# Mutating a nanobody against a STAS domain

A valine on one helix of the target, a STAS domain-containing protein from Planctomycetota, sat at the centre of the starting interface, offering both a nonpolar side chain and a polar backbone. The binder was a nanobody of 113 residues.

Target sequence: MFTRTKQGAVDVIAGTDPLNVDYVDDAAGVIDDCLSSGPARIVVDMRQIPLLDSAGLELLLSLHDRCVERGGMLHLAGPSPLCRDILEVTGVISHFDVFSDPVDAAGSFAQ

Starting nanobody: QVQLQESGGGLVQPGGSLRLSCAASGTIFAYGVNGWYRQAPGKERELVASILGRDLTNYAESVEGRFTISRDNVKNTLYLQMNSLKPEDTAMYYCRDVYTQSWGQGTQVTVSS

A model of the two together, with the target as the first chain:
């Protein structure tokens, strides 16, 4: 399950399901709604996301690119030790700013 | 219990090739995140190459174009093909399974003339 909340002009997307082949379409649907209705300033709160696979990684990269194309950004916040390890080992982490806390990630846009 | 066993290390001249293997039991490499790391004397362990699924590979800058990671799902074995070896590639090489946080015991690669 993936949910959208607002912190100012920033959309914070949180979830408890894996970002994997079974759930990426649910996550993409929520983030597509953010992109259709506001600035592309998105934080993915990963504190409760238990796992990533190749589909989840591809989704994050694609959404990051879409945000950048619109003059915004997608930040990651609070990946679990396992999810952070996957991001690092696959090299995907180099494409993102990663914050420990979604409030800090959202605050980075106020600069 | 997860066990990872590396093999294929040895002494080789600069410009030579080696193929490292990592056989796994107690875990399945297919669909996981697996990698090769190395540690030279006096240095921190570093990622060399990783694989997730069939299409997502990542390589350290220092080995890109020379090393190739692959996986054989039937044998449950991870490989590192190392070509154009240089003295700076000298290190203990470790296999890792990220999902189980498991490491092998390492295999020594020494590149010297």
């Amino acid at each position: 399950m993936f949910t959208r909340t607002k912190q100012g002009a920033v959309d914070v997307i949180a979830g408890t399901d894996p970002l994997n082949v079974d759930y990426v379409d649910d996550a993409a649907g929520v983030i597509d709604d953010c992109l259709s209705s506001g600035p592309a300033r998105i934080v993915v709160d990963m504190r409760q996301i238990p796992l990533l696979d190749s589909a989840g990684l591809e989704l994050l990269l694609s959404l990051h690119d879409r945000c950048v194309e619109r003059g915004g950004m997608l930040h990651l916040a609070g990946p679990s030790p396992l999810c952070r390890d996957i991001l690092e080992v696959t090299g995907v982490i180099s494409h993102f700013d990663v914050f420990s806390d979604p409030v800090d990630a959202a605050g980075s846009f106020a600069q | 219990q997860v066990q990872l066993q590396e093999s294929g290390g040895g002494l080789v001249q600069p410009g030579g090739s080696l193929r490292l293997s990592c056989a796994a039991s107690g875990t399945i490499f297919a669909y996981g995140v697996n990698g090769w790391y190395r540690q030279a004397p006096g240095k921190e362990r570093e990622l060399v190459a990783s694989i997730l699924g069939r299409d997502l590979t990542n390589y350290a800058e220092s080995v890109e174009g020379r090393f190739t990671i692959s996986r054989d799902n039937v044998k449950n074995t991870l490989y590192l093909q190392m070509n154009s070896l240089k003295p700076e590639d000298t290190a203990m090489y470790y296999c890792r399974d990220v999902y189980t946080q498991s490491w092998g015991q390492g295999t020594q690669v020494t590149v010297s003339s």

Every structure and binding outcome here was computed rather than measured. Residues are numbered sequentially along each chain, not by an antibody scheme. Each mutant was made from the best design so far and compared with it, and its mutations were dropped unless described as kept.

## Val33Phe + Leu52Glu

The binder's Val33, in CDR1, touched target Ile86 and Val89, while its Leu52, in CDR2, touched target Ser54 and Thr90. With both replaced, the binder was predicted to fall far short of the starting design. No reliable binding arrangement emerged. The ring may have been too bulky, or the charge costly to bury.

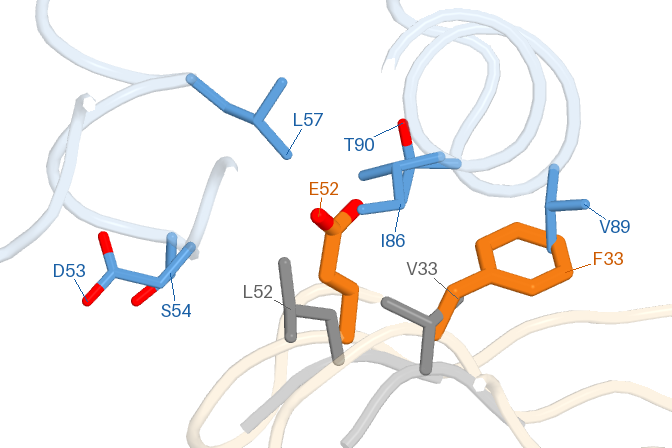
Val33Phe + Leu52Glu overlaid on the earlier pose near target Ser54, Ile86, Val89 and Thr90, with old side chains gray, new ones orange and target residues blue. Here and below, any dashes link polar atoms that lie close in one sampled model; a bond that most other predictions lack is treated as absent in the text.

## Ser50Gly

Ser50, in CDR2, lay against target Val89 and hydrogen-bonded to its backbone. Modeling suggested that the binder gained affinity upon this mutation, which was kept. Glycine lost the bond and only grazed Val89, but binder Asn58 now reached target Gly91. A small shift in seating may have outweighed the loss.

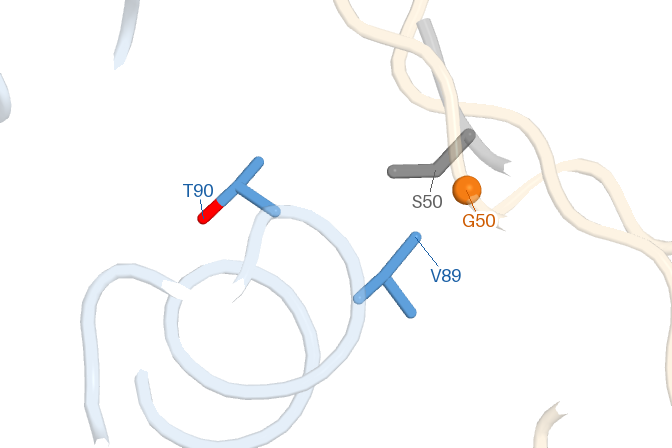
Ser50Gly beside target Val89 and Thr90.

## Val33Tyr

Binder Val33 now touched only target Val89. For the tyrosine mutant, predicted binding deteriorated sharply, and the nanobody could not be placed with confidence. This lone mutation suggested that an aromatic ring did not fit here.

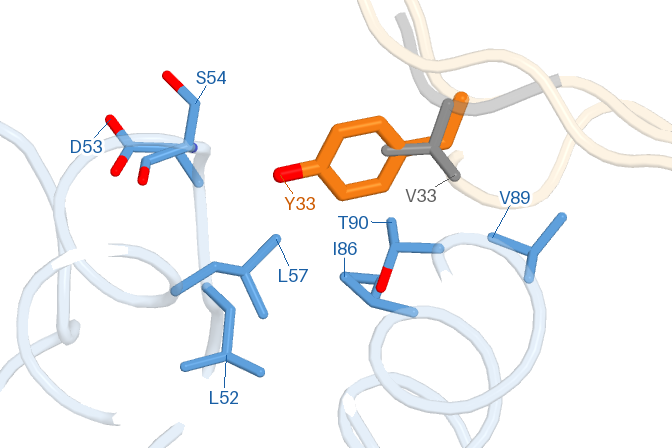
Val33Tyr near target Ile86, Val89 and Thr90.

## Phe29Leu + Val33Leu

In CDR1, Phe29 made no lasting target contact, while Val33 rested against target Val89. With two leucines, the modelled complex seemed more tightly bound, and both were kept. Leu29 stayed off the interface, but Leu33 spanned target Ile86, Val89 and Thr90. Its longer, flexible side chain plausibly filled this patch better, although neither mutation was tested alone.

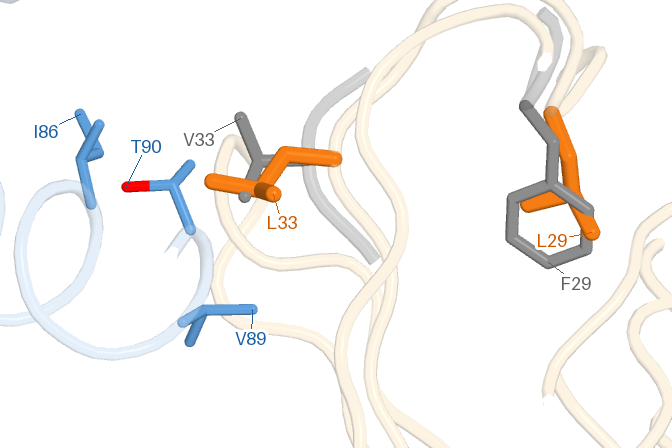
Phe29Leu + Val33Leu, with target Ile86, Val89 and Thr90.

## Asp55Gly + Thr57Ile + Tyr99Phe

Asp55 and Thr57, in CDR2, had no stable target contacts. Tyr99, in CDR3, lay against target Leu51 and Ile86 and hydrogen-bonded to the backbone of target Leu52. In the model, this mutant greatly underperformed the best design so far.

Phe99 retained the nonpolar contacts but, lacking a hydroxyl, lost the bond. Binder Leu33 also lost target Thr90, and binder Val98 lost target Val89. The missing hydroxyl was a likely cause, though the CDR2 mutations could have reshaped their loop.

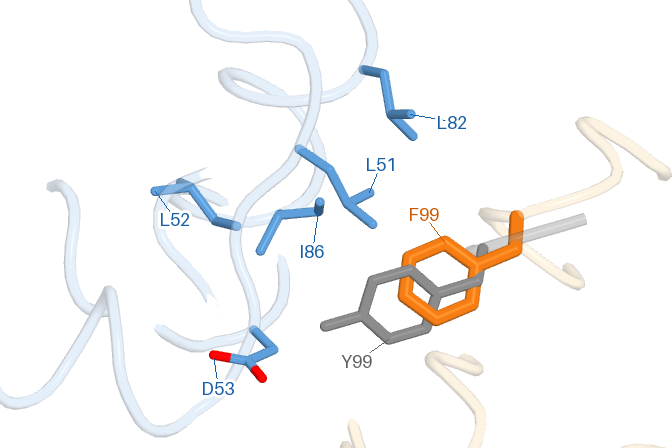
Tyr99Phe near target Leu51, Leu52 and Ile86.

## Asn34Val + Gly50Ser + Leu52Ile

Binder Asn34 and Gly50 only brushed target Val89, while binder Leu52 touched target Ser54 and Thr90. Modeling suggested a gain in affinity, and all three mutations were kept.

Ser50 restored the hydrogen bond to the Val89 backbone, and Ile52 added target Asp53 and Leu57 to its contacts. Val34 made no lasting contact, and binder Asn58 lost target Gly91. Broader packing by isoleucine may have helped. Serine's return need not have, since glycine had been favored earlier.

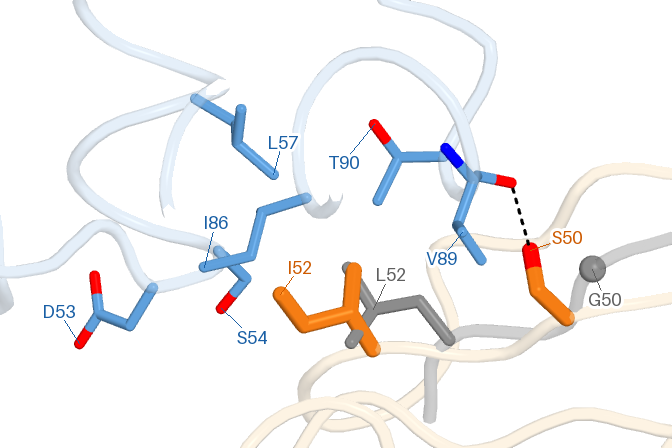
Gly50Ser and Leu52Ile near target Asp53, Ser54, Leu57, Val89 and Thr90.

## Ser50Asp + Ile52Thr + Arg96Tyr

Binder Ser50 bonded to target Val89, Ile52 covered the patch around target Leu57, and Arg96, in CDR3, formed a salt bridge with target Asp85. Predicted binding deteriorated severely for this mutant, which had no dependable pose. Any of the mutations could have contributed: aspartate cannot normally donate a hydrogen bond, threonine offers less nonpolar surface, and tyrosine has no positive charge.

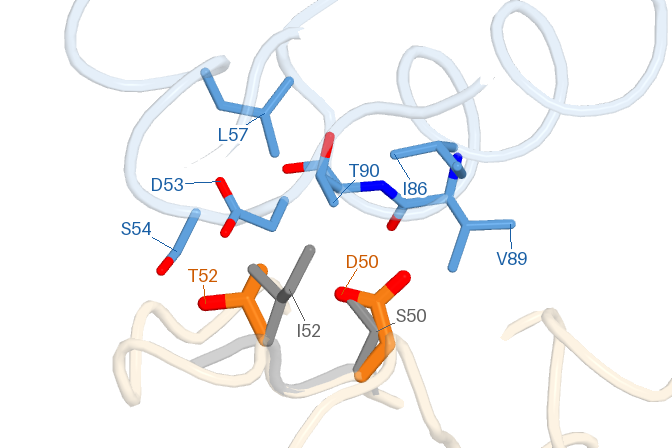
Ser50Asp and Ile52Thr overlaid on the earlier pose near target Ser54, Leu57, Val89 and Thr90.

## Leu33Ile + Ile52Leu + Leu56Pro

Binder Leu33 touched target Ile86, Val89 and Thr90; Ile52 touched target Asp53, Ser54, Leu57 and Thr90; and Leu56 skimmed target Leu57. With these mutations, the computed complex seemed far more loosely bound, and its arrangement was uncertain. Leucine had been tolerated at position 52, so suspicion fell on the altered branching at 33 or on proline constraining CDR2.

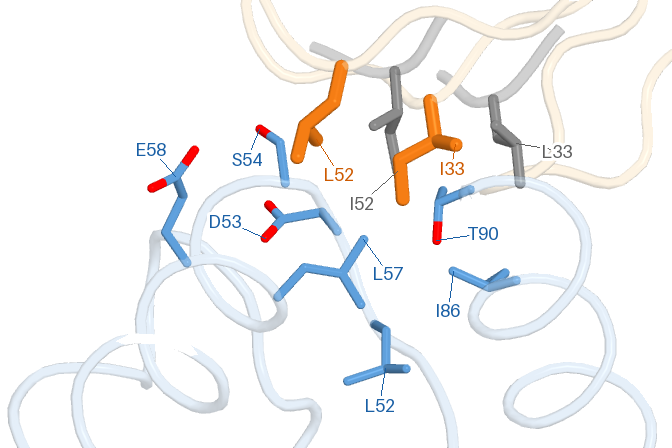
Leu33Ile and Ile52Leu near target Ser54, Leu57, Ile86 and Thr90.

## Tyr99Trp

Binder Tyr99 combined contacts to target Leu51 and Ile86 with a hydrogen bond to the target Leu52 backbone. With tryptophan in place, the binder was predicted to underperform the best design so far. The larger ring held those contacts and added target Asp53, but the bond disappeared. Extra surface apparently could not replace a well-placed hydroxyl.

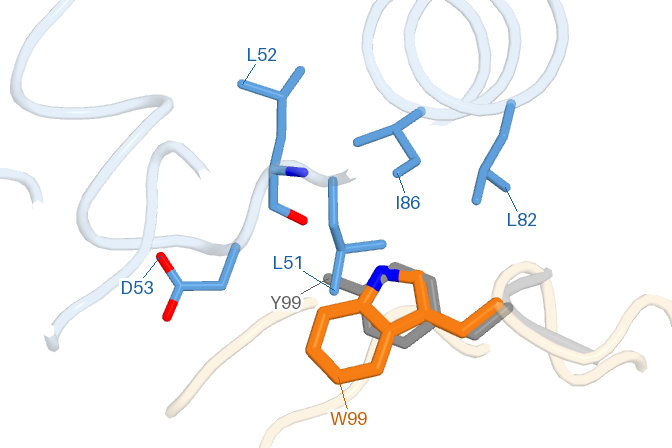
Tyr99Trp near target Leu51, Leu52, Asp53 and Ile86.

## Ser50Asp + Tyr99Asn

Binder Ser50 and Tyr99 hydrogen-bonded to the target backbone at Val89 and Leu52, respectively. Modeling suggested a large loss of affinity and yielded no trustworthy pose. Asparagine was probably too short to stand in for tyrosine, and aspartate may have put a negative charge beside a backbone oxygen.

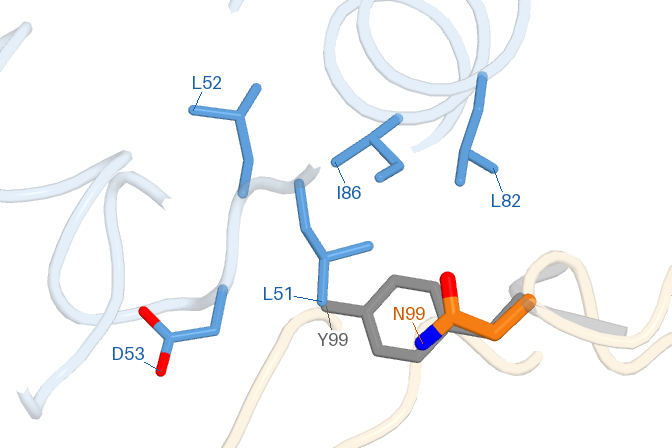
Tyr99Asn overlaid on the earlier pose near target Leu51, Leu52 and Ile86.

## Leu33Val + Tyr99Phe

Binder Leu33 spanned target Ile86, Val89 and Thr90, while Tyr99 bonded to the target Leu52 backbone. For this mutant, computed binding deteriorated greatly. Val33 no longer reached Thr90, and Phe99 packed as before but lacked the bond. A new contact between binder Val98 and target Asp85 apparently did not compensate.

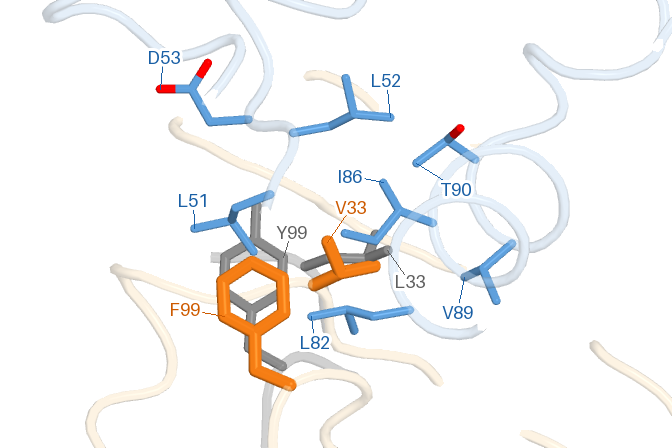
Leu33Val + Tyr99Phe near target Leu51, Leu52, Ile86, Val89 and Thr90.

## Ser50Phe + Ile52His

Binder Ser50 sat against target Val89, with Ile52 nearby against target Ser54, Leu57 and Thr90. With rings at both positions, the predicted complex seemed much looser and had no well-defined geometry. Phenylalanine probably crowded a space suited to serine or glycine, and polar histidine may have packed poorly.

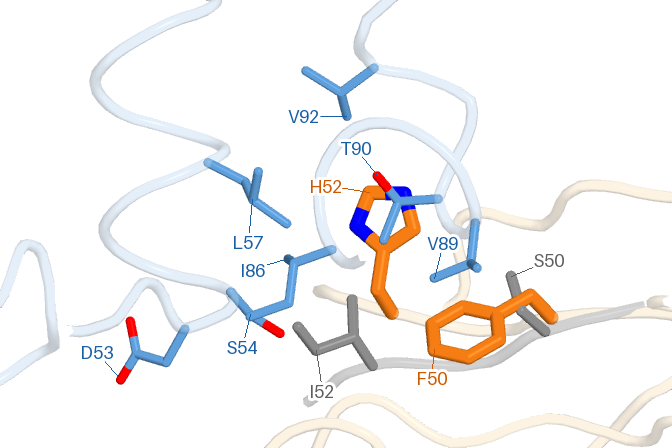
Ser50Phe + Ile52His near target Ser54, Leu57, Val89 and Thr90.

## Leu33Val + Gly53Tyr

Binder Leu33 covered the patch around target Val89, and Gly53, in CDR2, barely reached target Ser54. The modelled mutant fell well behind the best design so far. Val33 retained leucine's partners, Tyr53 leaned on Ser54, and binder Val98 gained target Asp85, but binder Ile52 lost target Leu57. Tyrosine may have displaced the loop, or valine may have filled its patch less snugly.

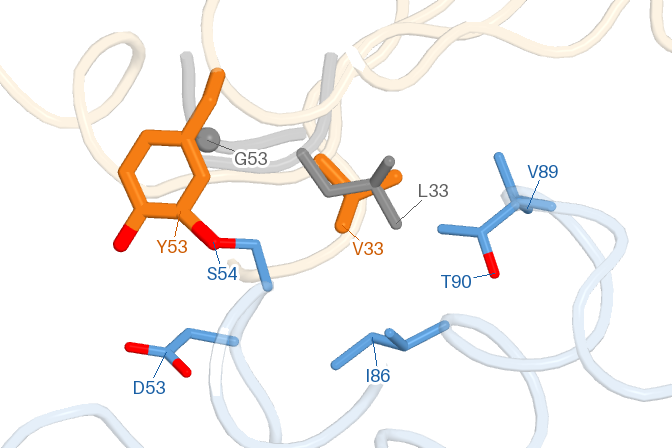
Leu33Val + Gly53Tyr near target Ser54, Ile86, Val89 and Thr90.

## Val98Leu + Gln101Arg

In CDR3, Val98 touched target Val89, and Gln101 hydrogen-bonded to target Asp85. Modeling suggested that the binder lost much of its affinity, and no convincing pose was found. Arginine might seem a natural partner for Asp85, but binder Arg96 already filled that role. Charge repulsion or crowding by either longer side chain could have been responsible.

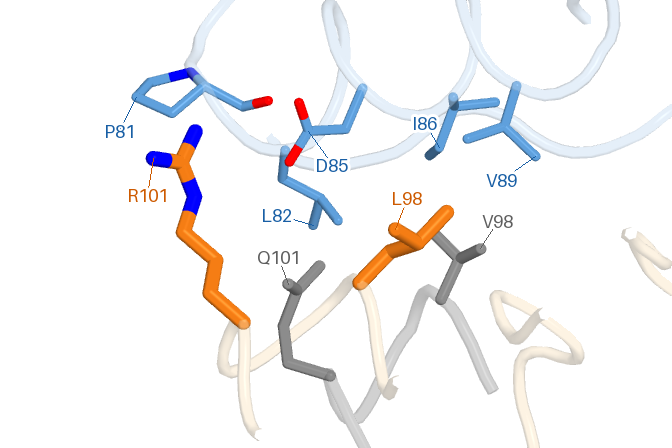
Val98Leu + Gln101Arg near target Asp85, Ile86 and Val89.

## Leu56Ala + Asn58Ala

In CDR2, Leu56 lightly touched target Leu57, while Asn58 bonded to the target Val89 backbone and lay against target Thr90. Predicted binding deteriorated steeply for the double mutant, leaving its placement unresolved. Removing the asparagine amide seemed the likelier cause, since Leu56 had made so little contact.

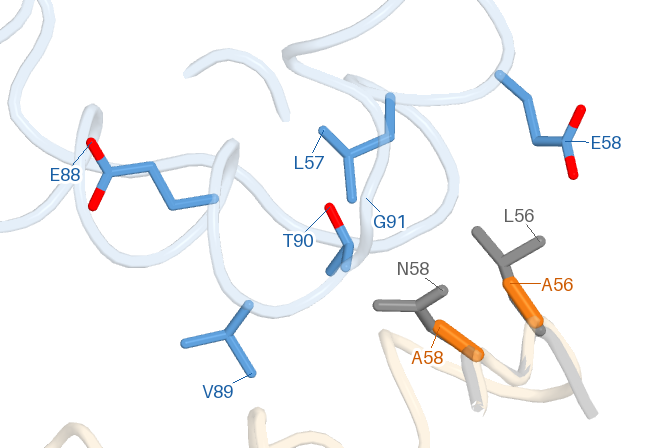
Leu56Ala + Asn58Ala overlaid on the earlier pose near target Leu57, Val89 and Thr90.

## Ala30Glu + Gly32Ser

Neither Ala30 nor Gly32, both in CDR1, made lasting contact with the target. With these mutations, the modelled complex seemed more tightly bound, and both were kept. The new residues also stayed off the interface, although binder Leu56 settled against target Leu57. The contacts did not readily explain the gain, which may have come indirectly through loop shape.

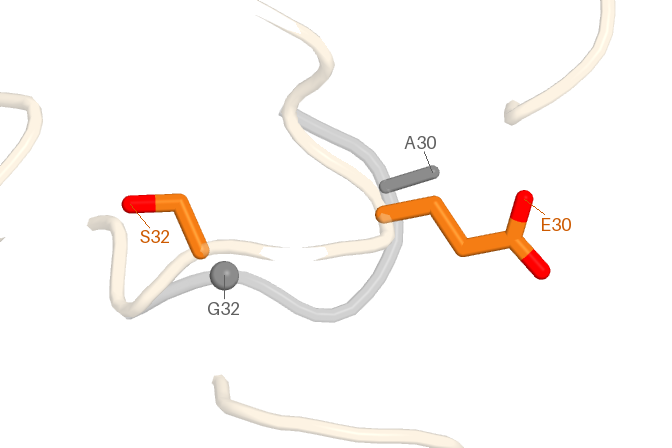
Ala30Glu + Gly32Ser, with no target residue close enough to be drawn.

## Asn58Gln + Gln101Lys

Binder Asn58 hydrogen-bonded to the target Val89 backbone, and Gln101 to target Asp85. With both replaced, the binder was expected to do far worse than the best design so far, and no credible pose emerged. Glutamine's extra length may have misplaced the amide, while lysine again put a positive charge near binder Arg96.

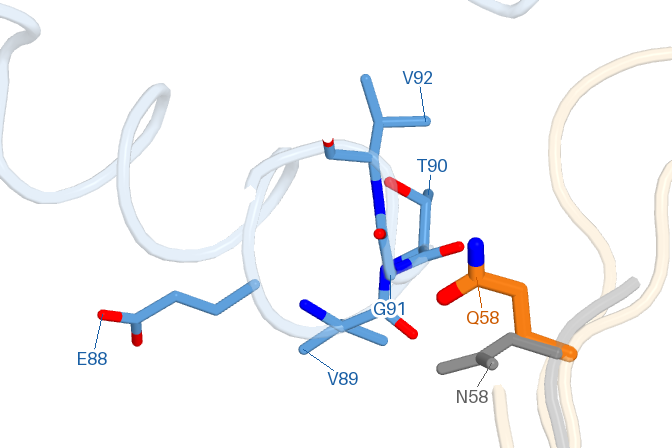
Asn58Gln overlaid on the earlier pose near target Val89, Thr90 and Gly91.

## The resulting design

The best design overall carried Phe29Leu + Ala30Glu + Gly32Ser + Val33Leu + Asn34Val + Leu52Ile, with position 50 back at serine. It was predicted to bind far better than the starting nanobody, through a confidently modelled interface.

Final sequence: QVQLQESGGGLVQPGGSLRLSCAASGTILEYSLVGWYRQAPGKERELVASIIGRDLTNYAESVEGRFTISRDNVKNTLYLQMNSLKPEDTAMYYCRDVYTQSWGQGTQVTVSS

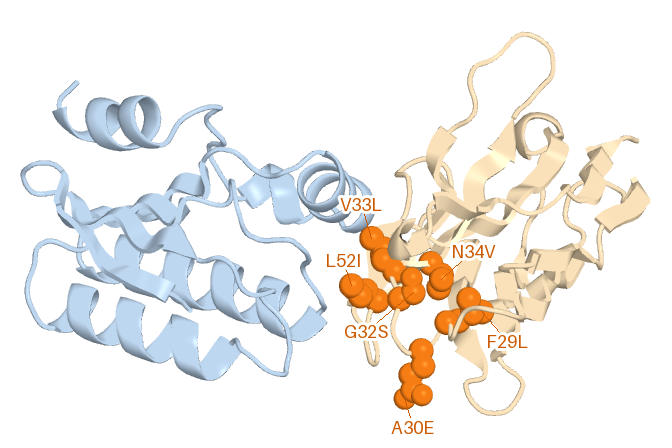
The final complex, with the target pale blue, the binder pale orange and side chains that differ from the start shown as orange spheres.

## What this target wants from a binder

The predictions favored aliphatic packing around target Ile86, Val89 and Thr90, supplied by binder Leu33, with Val98 and framework Leu47 also against Val89. Binder Ile52 and Leu56 covered target Leu57.

They also favored well-placed polar groups: binder Tyr99 for the backbone of target Leu52, Asn58 for that of target Val89, and Arg96 with neutral Gln101 for target Asp85. Position 50 suited a small residue, either serine or glycine.

The models argued most directly against tyrosine at binder position 33 and tryptophan at 99, each tested alone. Combined mutants also cautioned against losing the Tyr99 hydroxyl, putting charges or rings at 50 or 52, replacing Asn58, and adding a positive charge at 101.